# Nanobody side chains at the surface of a HIT domain-containing protein

The target was a HIT domain-containing protein from Eubacteriales.

Target sequence: MMENTCIICAKQANSPDIVWQDELVSISHMVRHPDGTDNYLGYYMLETRRHVKGMYDATEEEMAAVGVMLRRLSRAMKQVLGAAHVYAFFIGEGVDHLHAHVVARYPDTPRAYWGPAVDEWPEAPRGSLKDIRKLDADIRNVLLEQPRDLD

Starting nanobody (sequential numbering along each chain): QVQLQESGGGSVQPGGSLTLSCAASGYTFDTYYSGWFRQAPGKENEGVAAISDSGGSATYADSVKGRFTISRDNAKDTVYLRMNSLKPEDTAIYYCASLAHGPSRLELREYWGQGTQVTVSS

The predicted pose of the binder on its target:
């Protein structure tokens, strides 16, 4: 609901950054520099639709939906981006709305940049807002085409 | 440290207009989303409008749709709320908020202003 208590709630109503949204989860690409060309490609935010502070306040159905979408999103990211690995970080100390940073690790990423530093690699694939929108369209298409009777 | 500062509040008669501004100061953040919230006496905080940092999309609460307009000037790091056709029920403290990077790289932070009073009365 738009009248909810935080910016993540408000964003989910009609943001152009949203790649996927259903009854329980919302997915959008991180846009650090909308006017720049240095945005890390393959950095998604996965959020619950309902305003809950953390996993401990989410329902089992909500957490199951999060888990399913983490699997689906990570597979799409490997397919579309050629990621070698996909991280999911649940931190949540600055916003009281459950979210995960879902970030691609590219094959040539130096070990020093693995884990929390993954998007600091200067030579990582980066792009403009236009590049992000193209990527988002590709990810969305893969998510829409995934067989629902196979894992 | 980032501060958000609202301005432009005040008293108006029903049907009047006001424009609120929210300026960011301190060190520069690239914000992802910014928005306006309001809290009337004895009521819960509610979202009024939100805008993506790209400025391409805005969302509004049903109660203000068609009357309020949110916009952003990226060159000035300022978000605006133009309020037209004001009603007594719009009386509230209005807060701006932004979703931006926190001190930690993987941390999103919600920053809030201190609020500005809008009063609509005959």
């Amino acid at each position: 609901m738009m009248e909810n208590t935080c910016i993540i709630c408000a964003k989910q109503a009609n943001s152009p950054d949203i790649v996927w949204q259903d009854e329980l989860v919302s997915i959008s690409h991180m846009v650090r520099h909308p006017d720049g060309t240095d945005n890390y490609l393959g950095y998604y935010m996965l959020e619950t639709r309902r305003h809950v502070k953390g996993m401990y306040d989410a329902t089992e159905e909500e957490m199951a939906a999060v888990g399913v979408m983490l699997r689906r999103l990570s597979r799409a990211m490997k397919q579309v981006l050629g990621a070698a690995h996909v991280y999911a970080f649940f931190i949540g100390e600055g916003v009281d709305h459950l979210h995960a940073h879902v970030v691609a690790r590219y094959p040539d990423t130096p070990r020093a940049y693995w884990g929390p530093a993954v998007d600091e690699w200067p030579e990582a694939p980066r792009g403009s807002l236009k590049d992000i929108r193209k990527l988002d369209a590709d990810i969305r298409n893969v998510l829409l085409e995934q067989p629902r009777d196979l894992d | 440290q980032v501060q958000l500062q609202e301005s432009g509040g005040g008293s108006v008669q029903p049907g009047g207009s006001l424009t609120l501004s929210c300026a960011a100061s301190g060190y520069t953040f690239d914000t992802y989303y910014s928005g306006w919230f309001r809290q009337a006496p004895g009521k819960e905080n509610e979202g009024v409008a939100a805008i993506s940092d790209s400025g391409g999309s805005a969302t509004y609460a049903d109660s203000v749709k068609g009357r309020f307009t949110i916009s952003r000037d990226n060159a000035k790091d300022t978000v605006y709320l133009r309020m037209n056709s004001l009603k007594p029920e719009d009386t509230a403290i209005y807060y701006c908020a932004s979703l931006a990077h926190g001190p930690s790289r993987l941390e999103l932070r919600e920053y809030w202003g201190q609020g500005t009073q809008v009063t609509v009365s005959s």

Nothing was measured: every structure and outcome here is a computed prediction.

## CDR1 and CDR3 contacts

The first variant combined Asp30Ser and Glu107Thr. Binder Asp30 had packed against target Arg32 and His33, hydrogen-bonding to the latter, while Glu107 grazed target Glu93, Gly94 and His101. The variant showed poorer predicted binding. It could not be placed reliably, and either lost carboxylate might have been responsible.

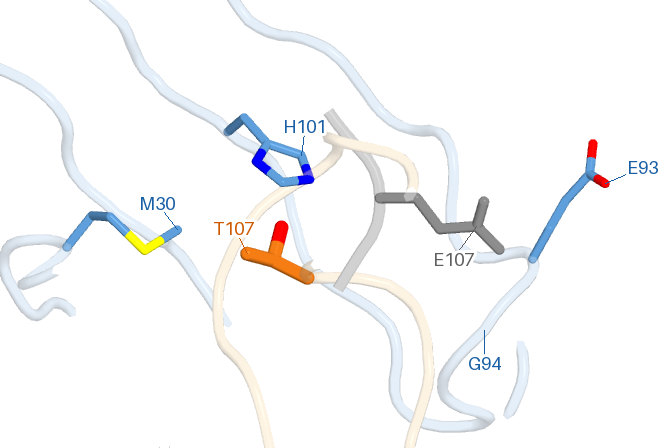
Glu107Thr overlaid on the earlier pose, with the old side chain gray, the new one orange, and target Met30, Glu93, Gly94 and His101 blue. Each close-up shows one of several predicted models, with close polar atoms joined by dashes; the discussion ignores those that don't recur across predictions.

Tyr33Asp came with Leu106Phe. Tyr33 had rested on target Lys11 and hydrogen-bonded to Ser15 and Asp17; Leu106 lay against target Phe89, His101 and Pro116. In the model, this pair underperformed the working design, with no dependable pose. Aspartate might have repelled target Asp17, or phenylalanine crowded its pocket.

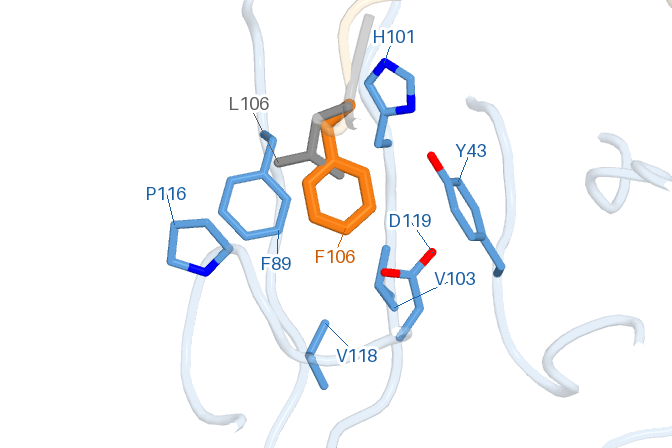
Leu106Phe near target Tyr43, Phe89, His101 and Pro116.

Tyr32Leu and Glu110Leu replaced a ring touching target Met30 and a glutamate hydrogen-bonded to the backbone of target Ile7. By the model's reckoning, the variant was a weaker binder. Its position was uncertain, but leucine cannot form that side-chain bond.

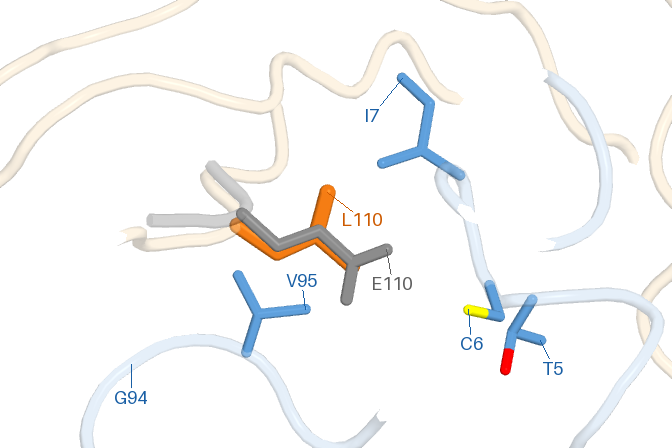
Glu110Leu near target Cys6, Ile7 and Gly94.

Arg105Lys and Leu108Thr altered a salt bridge to target Asp119 and Glu120 and packing on target Met30 and Met45. The computed verdict was a loss, without a clear pose. Lysine kept the charge, so its shorter reach or threonine's smaller nonpolar surface may have mattered.

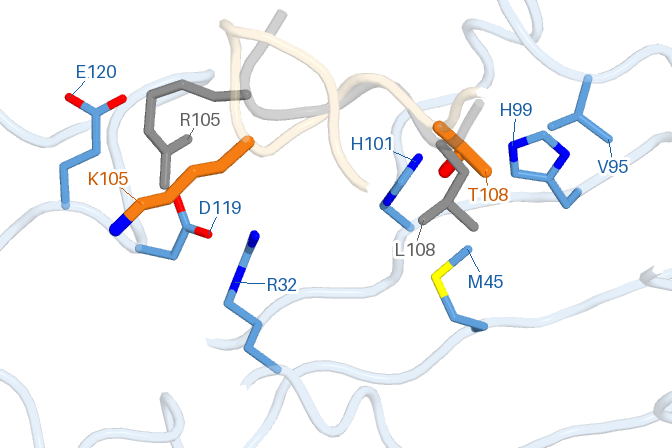
Arg105Lys and Leu108Thr near target Arg32, Met45, Asp119 and Glu120.

Asp53Leu changed a CDR2 residue lying against target Pro34, and Leu108Asp changed the methionine contact. Predicted affinity was lowered and the placement was unresolved. Burying a charge among methionines would plausibly be costly.

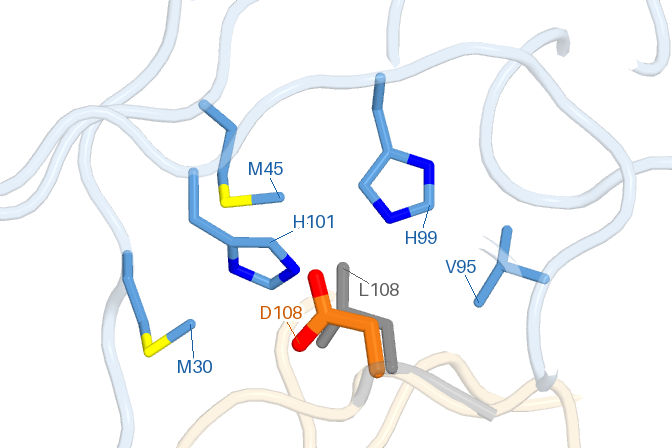
Leu108Asp near target Met30, Met45 and Val95.

Ala58Leu and Glu107Gln involved only glancing contacts, with target Asn14 and around target Glu93, respectively. Modelled binding was poorer, with no trustworthy pose. Such light contacts did not explain the result.

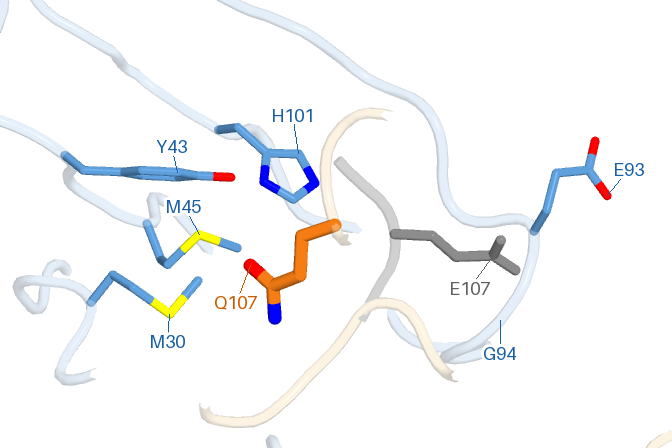
Glu107Gln near target Glu93, Gly94 and His101.

Asp30Val and Glu107His revisited the acids beside target His33 and Glu93. The pair was predicted to underperform the working design, and no pose stood out. Valine could not hydrogen-bond to target His33, though the loss of Glu107 again confounded the reading.

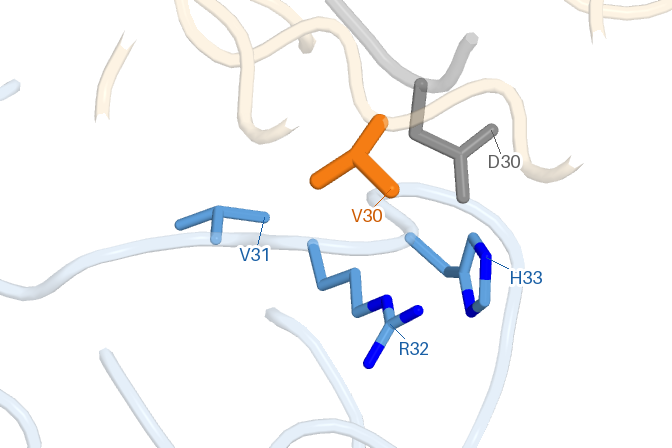
Asp30Val near target Val31, Arg32 and His33.

Ser34Ala altered a residue brushing target Ile7, while Glu110Asp shortened the side chain bonded to its backbone. The model judged this a weaker binder and could not position it with confidence. Aspartate may have fallen short of that backbone.

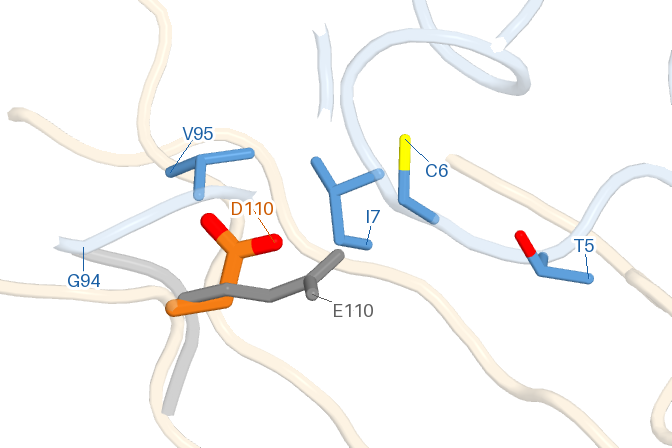
Glu110Asp overlaid on the earlier pose near target Cys6, Ile7 and Gly94.

## The rim of the interface

Phe29Lys and Ser104Gly changed residues with no consistent target contact. The computed verdict was a gain, and both entered the working design. Lys29 just reached target Arg32 and His33, and Gly104 still made no steady contact. Binder Arg105 lost its close approach to the like-charged target Arg32 and packed on target Pro116 and Ala117, while framework Asn45 bonded to target Asn4. The benefit was probably indirect, perhaps through loop shape.

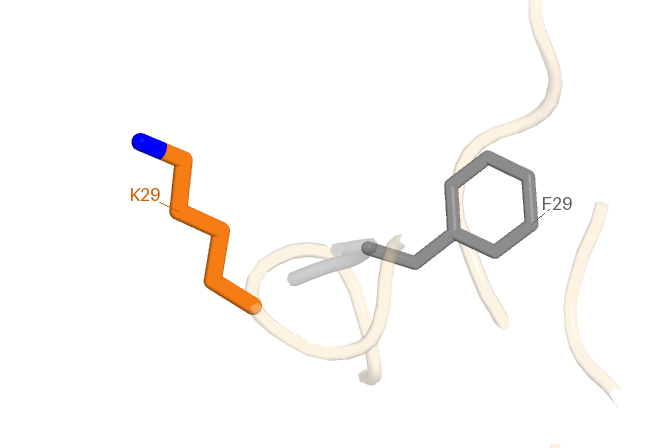
Phe29Lys, with no target residue near enough to draw.

Asp53Ser and Gly56Asp followed in CDR2, where Asp53 touched target Pro34 and Gly56 had no stable partner. Predicted affinity was raised, and both were kept. Ser53 retained the proline contact, and Asp56 skimmed target Pro16 and Leu129. Binder Tyr32 gained a hydrogen bond to target Ser28 as Asn45 lost its bond. Nearby target Arg133 might have favored an acid at 56, though no salt bridge appeared.

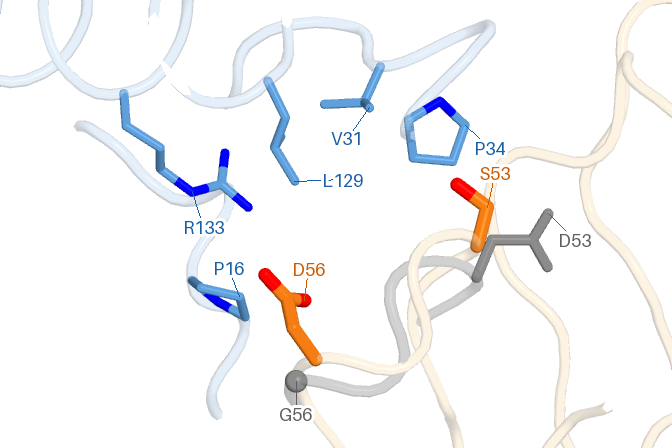
Asp53Ser and Gly56Asp near target Pro16, Pro34, Leu129 and Arg133.

Lys29Phe and Asp56Gly restored the original residues at the light contacts with target Arg32 and His33 and with Pro16 and Leu129. The variant showed far poorer predicted binding and had no reliable pose. At least one of Lys29 and Asp56 apparently mattered more than its contacts suggested.

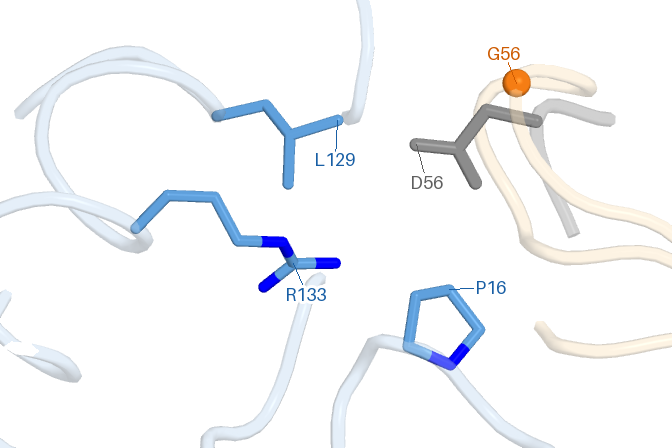
Asp56Gly near target Pro16, Leu129 and Arg133.

## The methionine patch and target Glu120

Tyr32Asp was paired with Leu108Asp. Tyr32 by then packed on target Lys11, Met30 and Val31 and bonded to Ser28 and His29; Leu108 touched target Met30, Met45 and His101. The variant fell far below the working design in the prediction, its placement unsettled. Two acids probably suited this largely nonpolar patch badly.

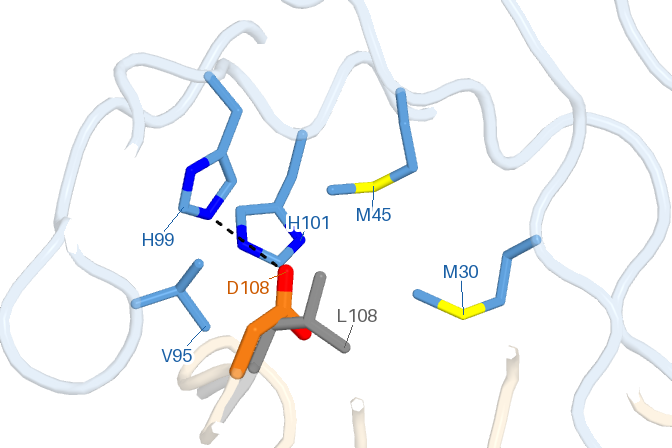
Leu108Asp near target Met30, Met45 and His101.

Ser57Thr changed a contact with target Pro16, and Arg105Gly removed a side chain that lay along target Pro116 and Ala117 and paired with Glu120. By the model's reckoning, this was a weaker binder. Thr57 kept the proline contact, but Gly105 offered only a backbone bond to target Arg32, and binder Tyr32 lost its bond to target Ser28. Losing arginine's packing and salt bridge was the likelier cause.

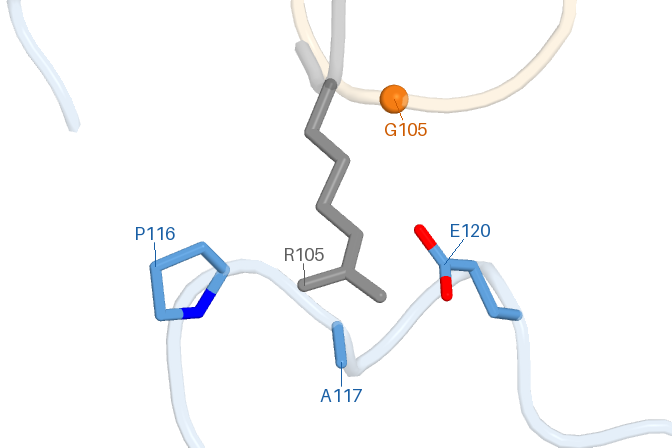
Arg105Gly near target Pro116, Ala117 and Glu120.

Ser34Leu added bulk at the faint contact with target Ile7, and Arg105Tyr replaced the same salt-bridging arginine. The computed verdict was a large loss, with no credible pose. Tyrosine could not supply the charge, and leucine may have lacked room.

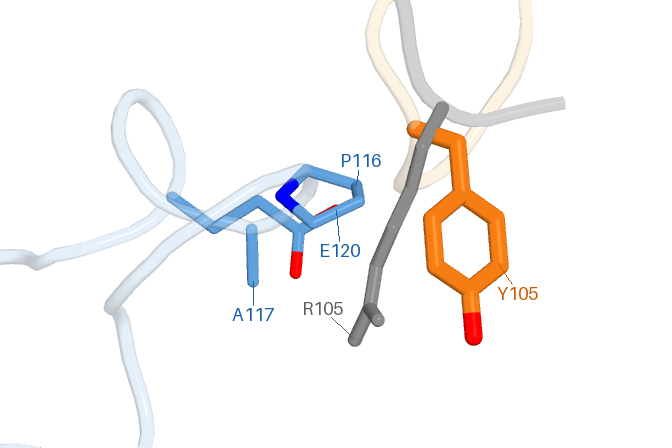
Arg105Tyr near target Pro116, Ala117 and Glu120.

## Around target Ile7 and Phe89

Ser57Gly removed the side chain on target Pro16. Glu110Gln neutralized a residue that packed on target Cys6, Ile7 and Val95 and bonded to the Ile7 and Gly94 backbones. Predicted affinity was raised, and both changes joined the working design. Gln110 kept those bonds and added one to the target Thr5 backbone, while Gly57 only grazed Pro16. Binder Lys29 and Ser53 gained bonds to target His33 and Val31, respectively. Glutamine matches glutamate's length and can donate hydrogen bonds as well as accept them, a plausible advantage that this pairing did not isolate.

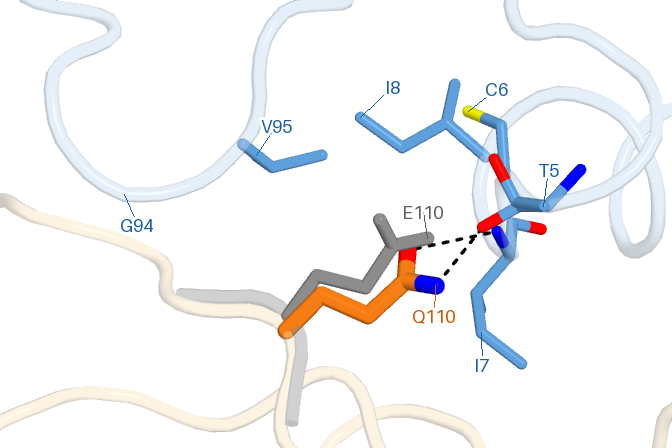
Glu110Gln near target Thr5, Ile7, Gly94 and Val95.

Thr31Ile changed a marginal contact with target Val31 and Arg32, and Leu106Ala trimmed the residue nestled among target Tyr43, Phe89, His101 and Pro116. In the model, the pair underperformed the working design. Ile31 stayed marginal, and Ala106 kept only the Phe89 packing and a backbone bond to target His101. Binder Arg105 also lost its packing on target Pro116 and Ala117, although Asn74 gained a bond to target Asp35. An underfilled pocket was the likely cost.

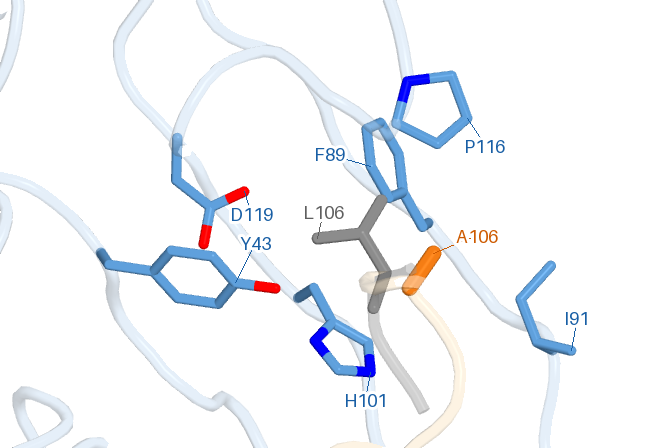
Leu106Ala near target Tyr43, Phe89, His101 and Pro116.

Leu108Arg and Gln110Asp replaced a leucine now resting on target Val95 and the glutamine bonded to target Thr5 and Ile7. The model rated the variant a much weaker binder and left its pose in doubt. A charge in a nonpolar site and a shortened reach at 110 could each have contributed.

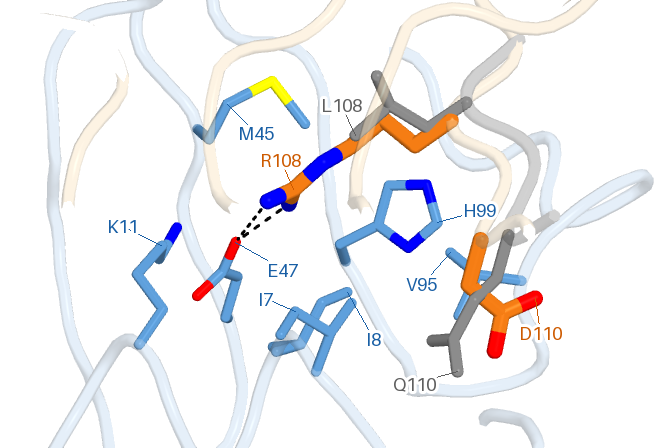
Leu108Arg and Gln110Asp near target Ile7, Met45 and Val95.

Gly35Ala and Leu99Phe enlarged a residue scarcely touching target Ile7 and one packed on target Ile7, Ile8 and Val95. The computed verdict was a large loss. Both new side chains packed on Ile7, and Leu108 reached target His101. However, binder Ala97 lost target Ile7, and Gln110 lost its Gly94 bond and Val95 packing. The extra bulk seemed to displace its neighbors.

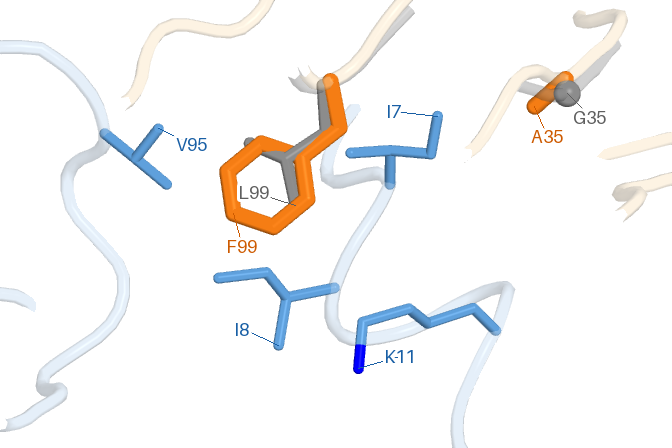
Leu99Phe and Gly35Ala near target Ile7, Ile8, Lys11 and Val95.

## What the target wants from a binder

The best design carried Phe29Lys, Asp53Ser, Gly56Asp, Ser57Gly, Ser104Gly and Glu110Gln. It was predicted to bind far better than the start, with moderate confidence in the interface.

Final sequence: QVQLQESGGGSVQPGGSLTLSCAASGYTKDTYYSGWFRQAPGKENEGVAAISSSGDGATYADSVKGRFTISRDNAKDTVYLRMNSLKPEDTAIYYCASLAHGPGRLELRQYWGQGTQVTVSS

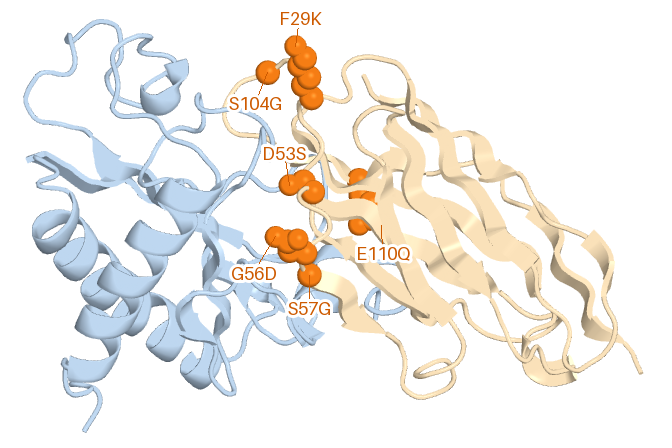
The final complex, with the target pale blue, the binder pale orange and side chains that differ from the start as orange spheres.

Because changes came in pairs, single-position preferences remain inferences. The predictions favored snug nonpolar packing: binder Phe37, Ala97 and Leu99 around target Ile7, Leu106 in the target Phe89 pocket, and Leu108 beside target Val95. Tyr32 covered the target's methionines, and Tyr33 bonded to target Ser15 and Asp17.

They also favored Arg105 opposite target Glu120, Asp30 opposite target Arg32, and a long polar side chain at 110, with glutamine in the best design. At the rim, Lys29 and Asp56 were worth keeping together, as were the small residues at 53, 57 and 104.

The predictions argued against polar or charged residues at 108, a shorter or nonpolar residue at 110, resizing Leu106 and adding bulk around target Ile7. Every variant that replaced Glu107 also fared worse, despite its slight contacts.